Student: How does a binder grip a site made mostly of loops, where polar side chains and backbone groups surround a few greasy ones? The target is a WbuC family cupin fold metalloprotein from an unclassified Margulisiibacteriota bacterium, and the binder is an 81-residue helical miniprotein.

Target: MENVKLLTKTLITDLTEQITANPRKRINHNFHQLSDYVQRFLNIVDQSSYIQPHKHQNPDKTETFIILKGKIKFFIFDDQGSAKDFFILSPEEDNIGIDILPGIWHSFVTLSTTAAVFEIKEGPYFQQTDKLFAPFAPKENEPESADYLRYLREYS

Starting binder: GVEEMIEILKAVIPVLEALAKIAKPKTRDKIERGIPVVKDGVEYLESGGAKDELDIYESEQQLKQILQDLQDAIDTVKEEQ

Predicted structure:
């Protein structure tokens, strides 16, 4: 219905206040409909939230991340699960975003109490093929995930 | 639970189809693109894709988004009439 939607600091604050009640400790706010060719969404992420390393392949999707608030450590992994690179992203740092091509294993951990990340990804959204999860990393609900999140946070 | 989400998603499809029939061409194209997204959600749940409480939570969020997209389609078609 609306032709224009604003991304506001109030929206970020309101979502951040809801985050501790979220079982994943992160909240998406979609500007897109699931059938749109370009997904555009705000992702508010608590420090305790574990995002399993994943990639976008078959269909291939490019993705851009822009940090609006807080600080994150963004990882690129090889196929064996070793961290190839990591980058610190923050509005207060030189790196304020990252753009990745399809087929790249990635995740991020939140270094601040919370972070607000704006994400842009090719659509449409299909739940069955949206993510290929990395077999080298624990699933979000597995007991090993807390140790793995700490490992990534402390990785130097 | 999962069975209720499947029932709701299946009910969305004929509503989208009916809206598409009376929508103006650009709106119809957009609505029709949404039908495979809803069908994908049904297939995901029927295949046992949501295995634990976090998967179920995520599916509930996707259902909420699909219902909002349906409401937006309804509002748009009504304004076009």
């Amino acid at each position: 219905m609306e032709n224009v939607k604003l991304l506001t600091k109030t929206l970020i604050t309101d979502l951040t206040e809801q985050i501790t009640a979220n079982p994943r400790k992160r909240i998406n706010h979609n500007f897109h409909q699931l059938s749109d060719y370009v997904q555009r969404f705000l992702n508010i992420v608590d420090q305790s939230s574990y995002i399993q390393p994943h990639k976008h392949q078959n269909p291939d999707k490019t993705e851009t991340f822009i940090i609006l608030k807080g600080k994150i450590k963004f990882f690129i992994f090889d196929d064996q699960g070793s961290a190839k690179d990591f980058f610190i992203l923050s509005p207060e740092e030189d790196n304020i975003g990252i753009d990745i091509l399809p087929g790249i294993w990635h995740s991020f951990v939140t270094l601040s109490t919370t972070a607000a990340v704006f994400e842009i990804k090719e659509g449409p959204y299909f739940q069955q093929t949206d993510k290929l999860f990395a077999p080298f990393a624990p699933k979000e609900n597995e007991p090993e995930s807390a140790d793995y999140l700490r490992y990534l946070r402390e990785y130097s | 639970g999962v069975e209720e989400m499947i029932e709701i998603l299946k009910a969305v499809i004929p509503v989208l189809e009916a809206l598409a029939k009376i929508a103006k061409p650009k709106t119809r194209d957009k609505i029709e693109r949404g039908i495979p997204v809803v069908k994908d959600g049904v297939e995901y749940l029927e295949s046992g894709g949501a295995k634990d409480e976090l998967d179920i939570y995520e599916s509930e969020q996707q259902l909420k988004q699909i219902l909002q997209d349906l409401q937006d389609a309804i509002d748009t078609v009504k304004e076009e009439q």

Tutor: It has to cover the greasy groups while giving buried polar ones new partners in place of water. All structures and outcomes here are predicted by a model, and none is measured.

Student: What does Y44I/Y57V/D69N do?

Tutor: Predicted affinity falls sharply. In the starting binder, Tyr44 on helix 2 rests against target Gln127 and Gln128. On helix 3, Tyr57 covers target Asn22 and Pro23 and hydrogen-bonds to Asn22, while Asp69 touches Gln33 and bonds to the Leu34 backbone. The variant has no reliable placement, and the loss of two rings and a charge cannot be apportioned.

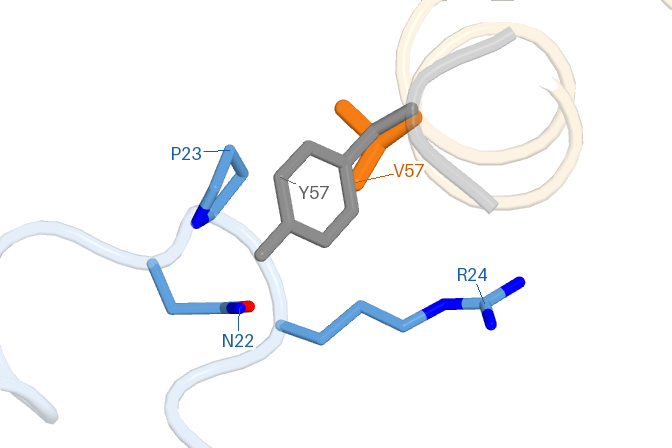
Y57V near target Asn22, Pro23 and Arg24, with the old side chain gray, the new one orange and the target blue. Each close-up shows one of several predicted models, with close polar atoms joined by dashes; some don't hold up in repeat predictions, and the text doesn't count them.

Student: And D55W/Q65W/D69W, all on helix 3?

Tutor: That is far inferior by the score. Asp55 only grazes target Arg24, and Trp55 finds no lasting partner. Trp65 spreads over target Asn30, His32, Gln33 and Leu34 but gives up Gln65's hydrogen bond to Asn30. Trp69 touches Leu34 without bonding to its backbone. Added bulk seems a poor trade for these polar links.

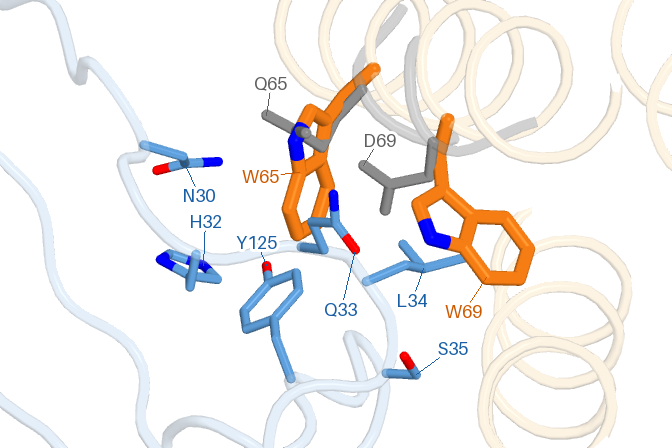
Q65W and D69W near target Asn30, His32, Gln33, Leu34 and Ser35.

Student: What about D40W/S47P/I66E?

Tutor: It is computed to be very unfavorable, with no dependable binding arrangement. Binder Asp40, on helix 2, normally lies against target Phe126 and hydrogen-bonds to the Gln127 and Gln128 backbone and the Gln128 side chain. Tryptophan is unlikely to reproduce that. But proline replacing the noncontacting Ser47 could also distort helix 2, and Glu66 puts a charge where Ile66 meets target Leu34.

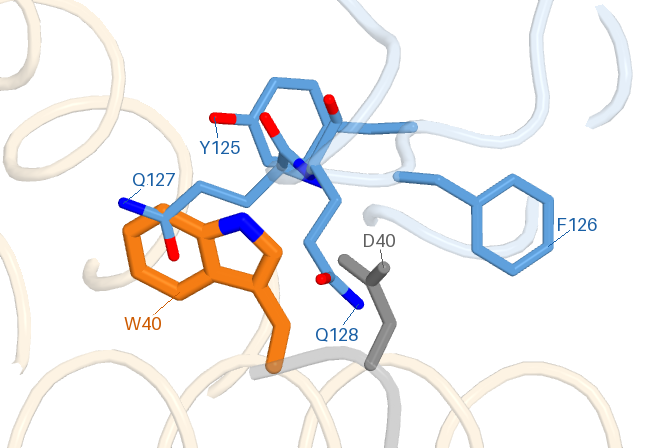
D40W, laid onto the earlier design's pose, near target Tyr125, Phe126, Gln127 and Gln128.

Student: How does E79P fare alone?

Tutor: It is predicted to be very harmful. Binder Glu79, near the end of helix 3, only brushes target Met1, yet the variant cannot be placed with confidence. Proline may disturb the helix, since the contacts do not explain so large an effect.

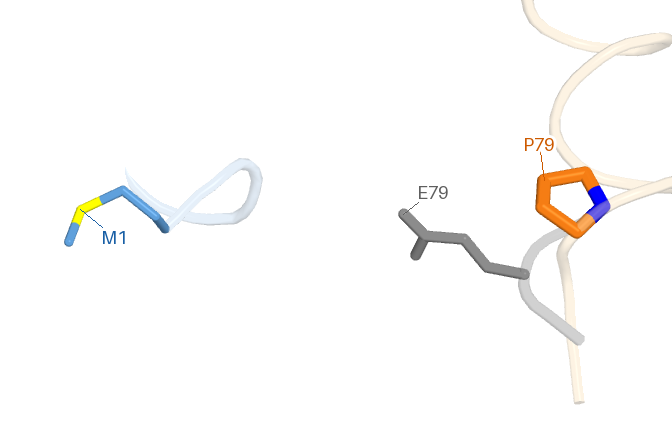
E79P near target Met1.

Student: And P14A, in helix 1?

Tutor: Predicted affinity holds level. Neither residue makes lasting contact with the target. The starting binder remains the best design so far.

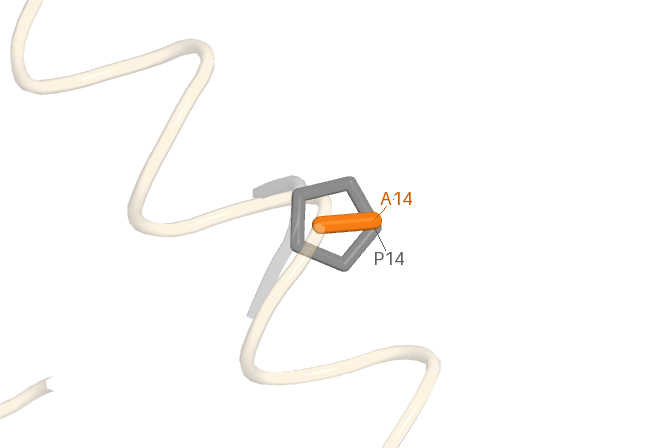
P14A, with no target residue close enough to draw.

Student: What comes of E43H/Q62E/E79D?

Tutor: The combination is inferior by the score. On helix 2, His43 keeps Glu43's hydrogen bond to target Gln128. On helix 3, Glu62 touches target Tyr125 as Gln62 does, and Asp79 still skims Met1. Binder Leu54 and Glu58 lose some contact with target Arg24, while Tyr57 gains some. A charge beside the Tyr125 ring might be costly, but this round cannot isolate it.

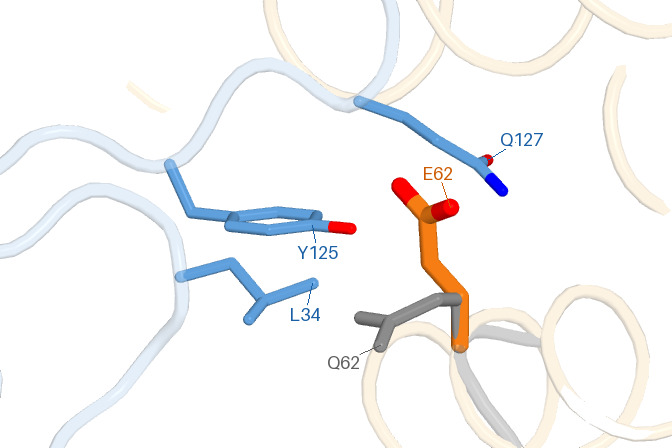
Q62E near target Leu34, Tyr125 and Gln127.

Student: What happens with D69S?

Tutor: Predicted affinity falls steeply. Binder Ser69 hydrogen-bonds to target Gln33, but the bond to the Leu34 backbone disappears, as does the one from binder Ser59 to target Gln127. Aspartate's carboxylate is a good acceptor for a backbone NH, and serine is probably too short to substitute.

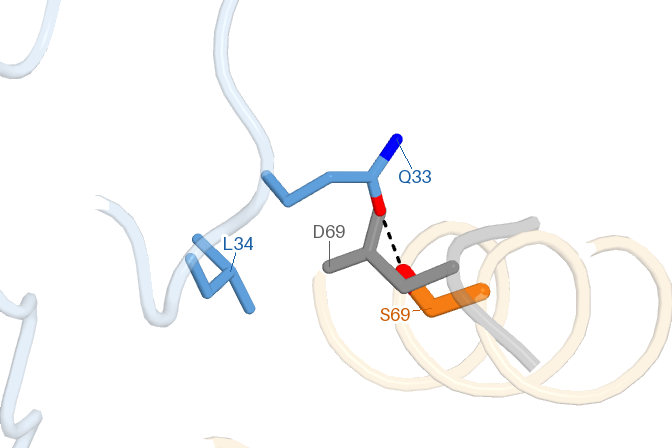
D69S near target Gln33 and Leu34.

Student: And D40T?

Tutor: This edit is computed to be strongly unfavorable. Binder Thr40 still touches target Phe126 but loses the hydrogen bonds to Gln127 and Gln128, and neighboring binder Glu43 lets go of Gln128 too. The carboxylate appears to hold this loop in a way that neither a hydroxyl nor, presumably, tryptophan's ring can.

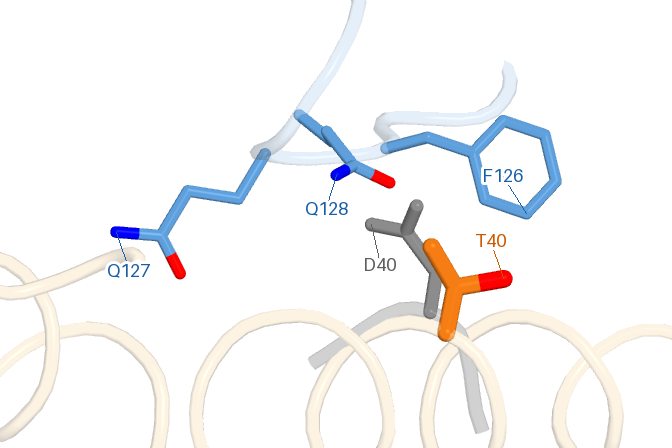
D40T near target Phe126, Gln127 and Gln128.

Student: What does G34F do in helix 2?

Tutor: Predicted affinity rises, and this becomes the best design so far. Binder Phe34 only grazes target Ser35, just as the glycine does, so contacts do not explain the gain. Replacing a flexible glycine may steady the helix.

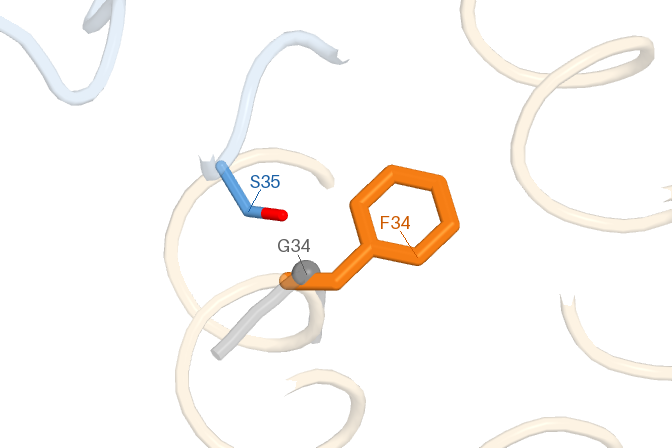
G34F near target Ser35.

Student: With Phe34 in place, how is D55E?

Tutor: It is predicted to be harmless, with no gain, and is not kept. The faint contact with target Arg24 vanishes, along with binder Leu54's backbone hydrogen bond to that residue, which suggests that this bond is dispensable.

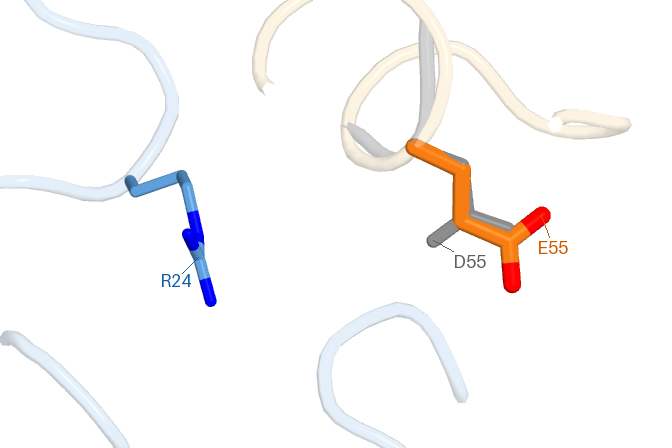
D55E near target Arg24.

Student: And E53V?

Tutor: The two are about equal by the score, so Glu53 stays. Neither side chain, early in helix 3, steadily engages the target.

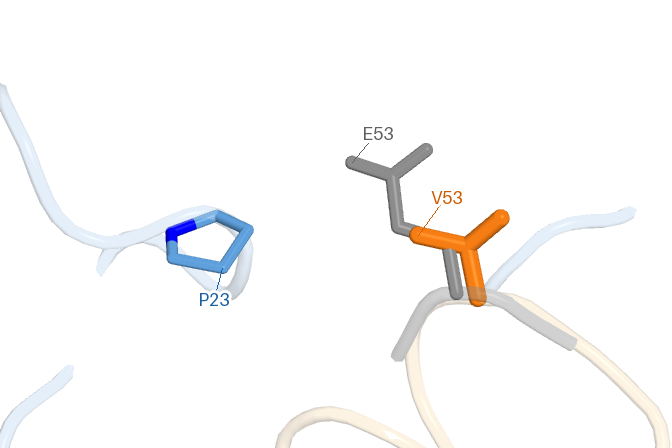
E53V near target Pro23.

Student: What about Y57M?

Tutor: Predicted affinity hardly moves, and Tyr57 is retained. Methionine gives up the hydrogen bond and contact with target Asn22 but lies along Pro23 and Arg24. A long nonpolar side chain can apparently stand in for the ring.

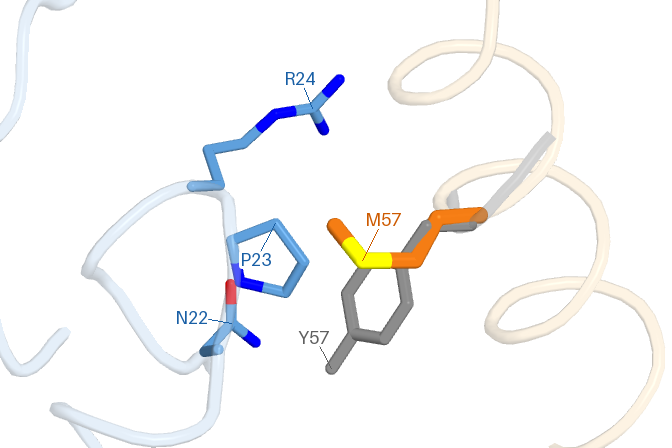
Y57M near target Asn22, Pro23 and Arg24.

Student: How does F34L/P36L/Q68E compare?

Tutor: It is computed to be neutral and is not adopted. Binder Leu34 skims target Ser35 as phenylalanine does, Leu36 meets target Phe126 more fully than Pro36, and position 68 stays out of contact. Binder Arg33 gains a hydrogen bond to target Tyr37. Position 34 may not need a ring, though the edits could offset one another.

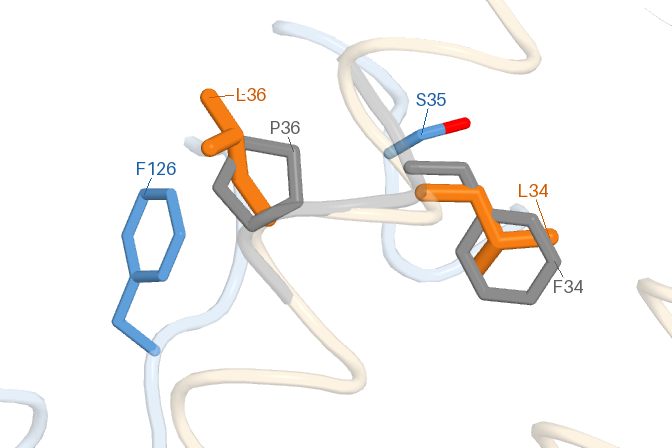
P36L and F34L near target Ser35 and Phe126.

Student: And D69F?

Tutor: It is far inferior by the score. Binder Phe69 rests against target Gln33, but its ring cannot hydrogen-bond to the Leu34 backbone. Binder Val37 also slips off target Phe126, and Gln62 off Tyr125. As with serine, losing the carboxylate seems to unsettle distant contacts.

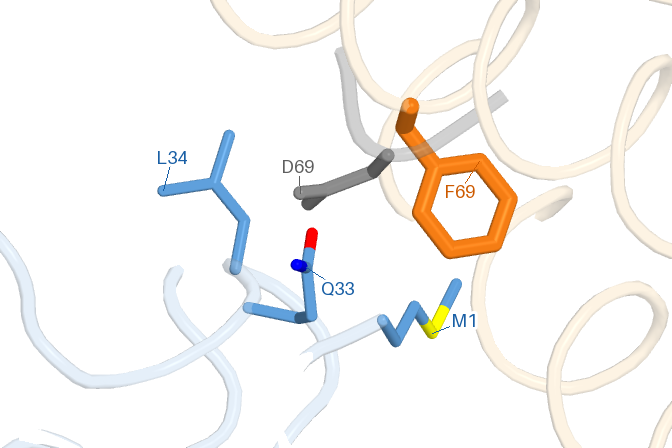
D69F near target Met1, Gln33 and Leu34.

Student: What does D72F do, a helical turn along?

Tutor: Predicted affinity is essentially unchanged, so Asp72 stays. The ring replaces a hydrogen bond to target Gln33 with surface contact against the same residue, and either seems to serve.

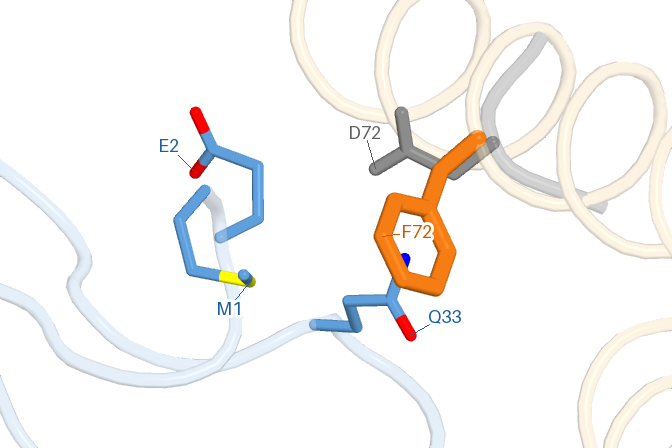
D72F near target Met1, Glu2 and Gln33.

Student: What about L9G/Q62V/I74K?

Tutor: The set is predicted to be helpful and, with Phe34 retained, becomes the best design so far. Binder Val62 touches target Gln127 as well as the Tyr125 that Gln62 meets, although binder Ile66 leaves target Leu34. Position 9 in helix 1 and position 74 in helix 3 have no steady target contact before or after. A compact nonpolar group plausibly suits Tyr125, but no variant separates these edits.

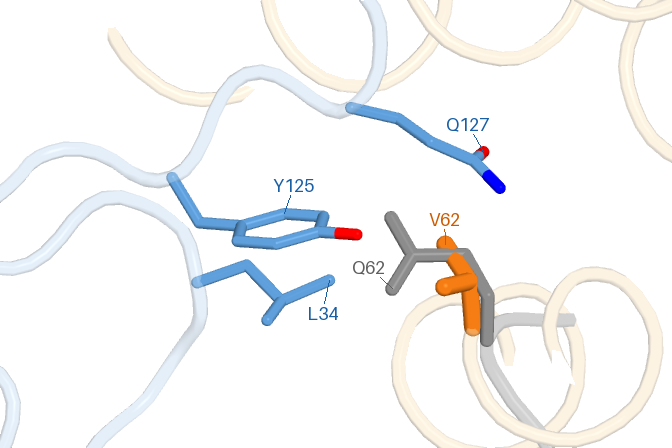
Q62V near target Leu34, Tyr125 and Gln127.

Student: And D69F on this background?

Tutor: Predicted affinity falls, so Asp69 stays. Phenylalanine again touches target Gln33 without bonding to the Leu34 backbone. Binder Val62 loses target Gln127 and Asp72 loses its bond to Gln33, and a new contact from binder Phe34 to target Leu34 does not compensate.

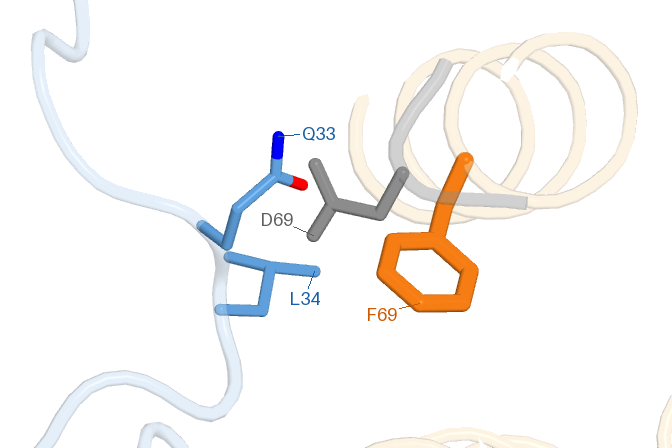
D69F near target Gln33 and Leu34.

Student: Which design is best overall?

Tutor: The one carrying L9G/G34F/Q62V/I74K. It is far superior to the start by the score, and its interface is predicted with confidence.

Final binder: GVEEMIEIGKAVIPVLEALAKIAKPKTRDKIERFIPVVKDGVEYLESGGAKDELDIYESEQVLKQILQDLQDAKDTVKEEQ

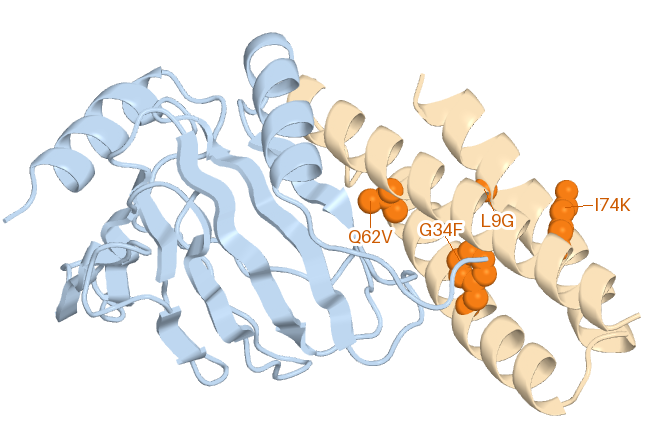
The final complex, with the target pale blue, the binder pale orange and side chains that differ from the start as orange spheres.

Student: What does this target want from a binder?

Tutor: Above all, the predictions favor aspartates that hydrogen-bond to target loop backbone: binder Asp40 at Gln127 and Gln128, and binder Asp69 at Leu34. Around them, they favor nonpolar cover, with binder Val37 against target Leu34 and Phe126, Tyr44 against Gln127 and Gln128, Leu54 against Pro23, and Val62 against Tyr125. Binder Glu58 forms a salt bridge with target Arg24, and Gln65 bonds to target Asn30. None of these surrounding residues is tested alone.

Binder position 57 accepts tyrosine or methionine, position 72 takes aspartate or phenylalanine, and position 34 does better with phenylalanine than glycine. The predictions argue against a new proline late in helix 3, and against trading either key aspartate for a small hydroxyl or a bulky ring.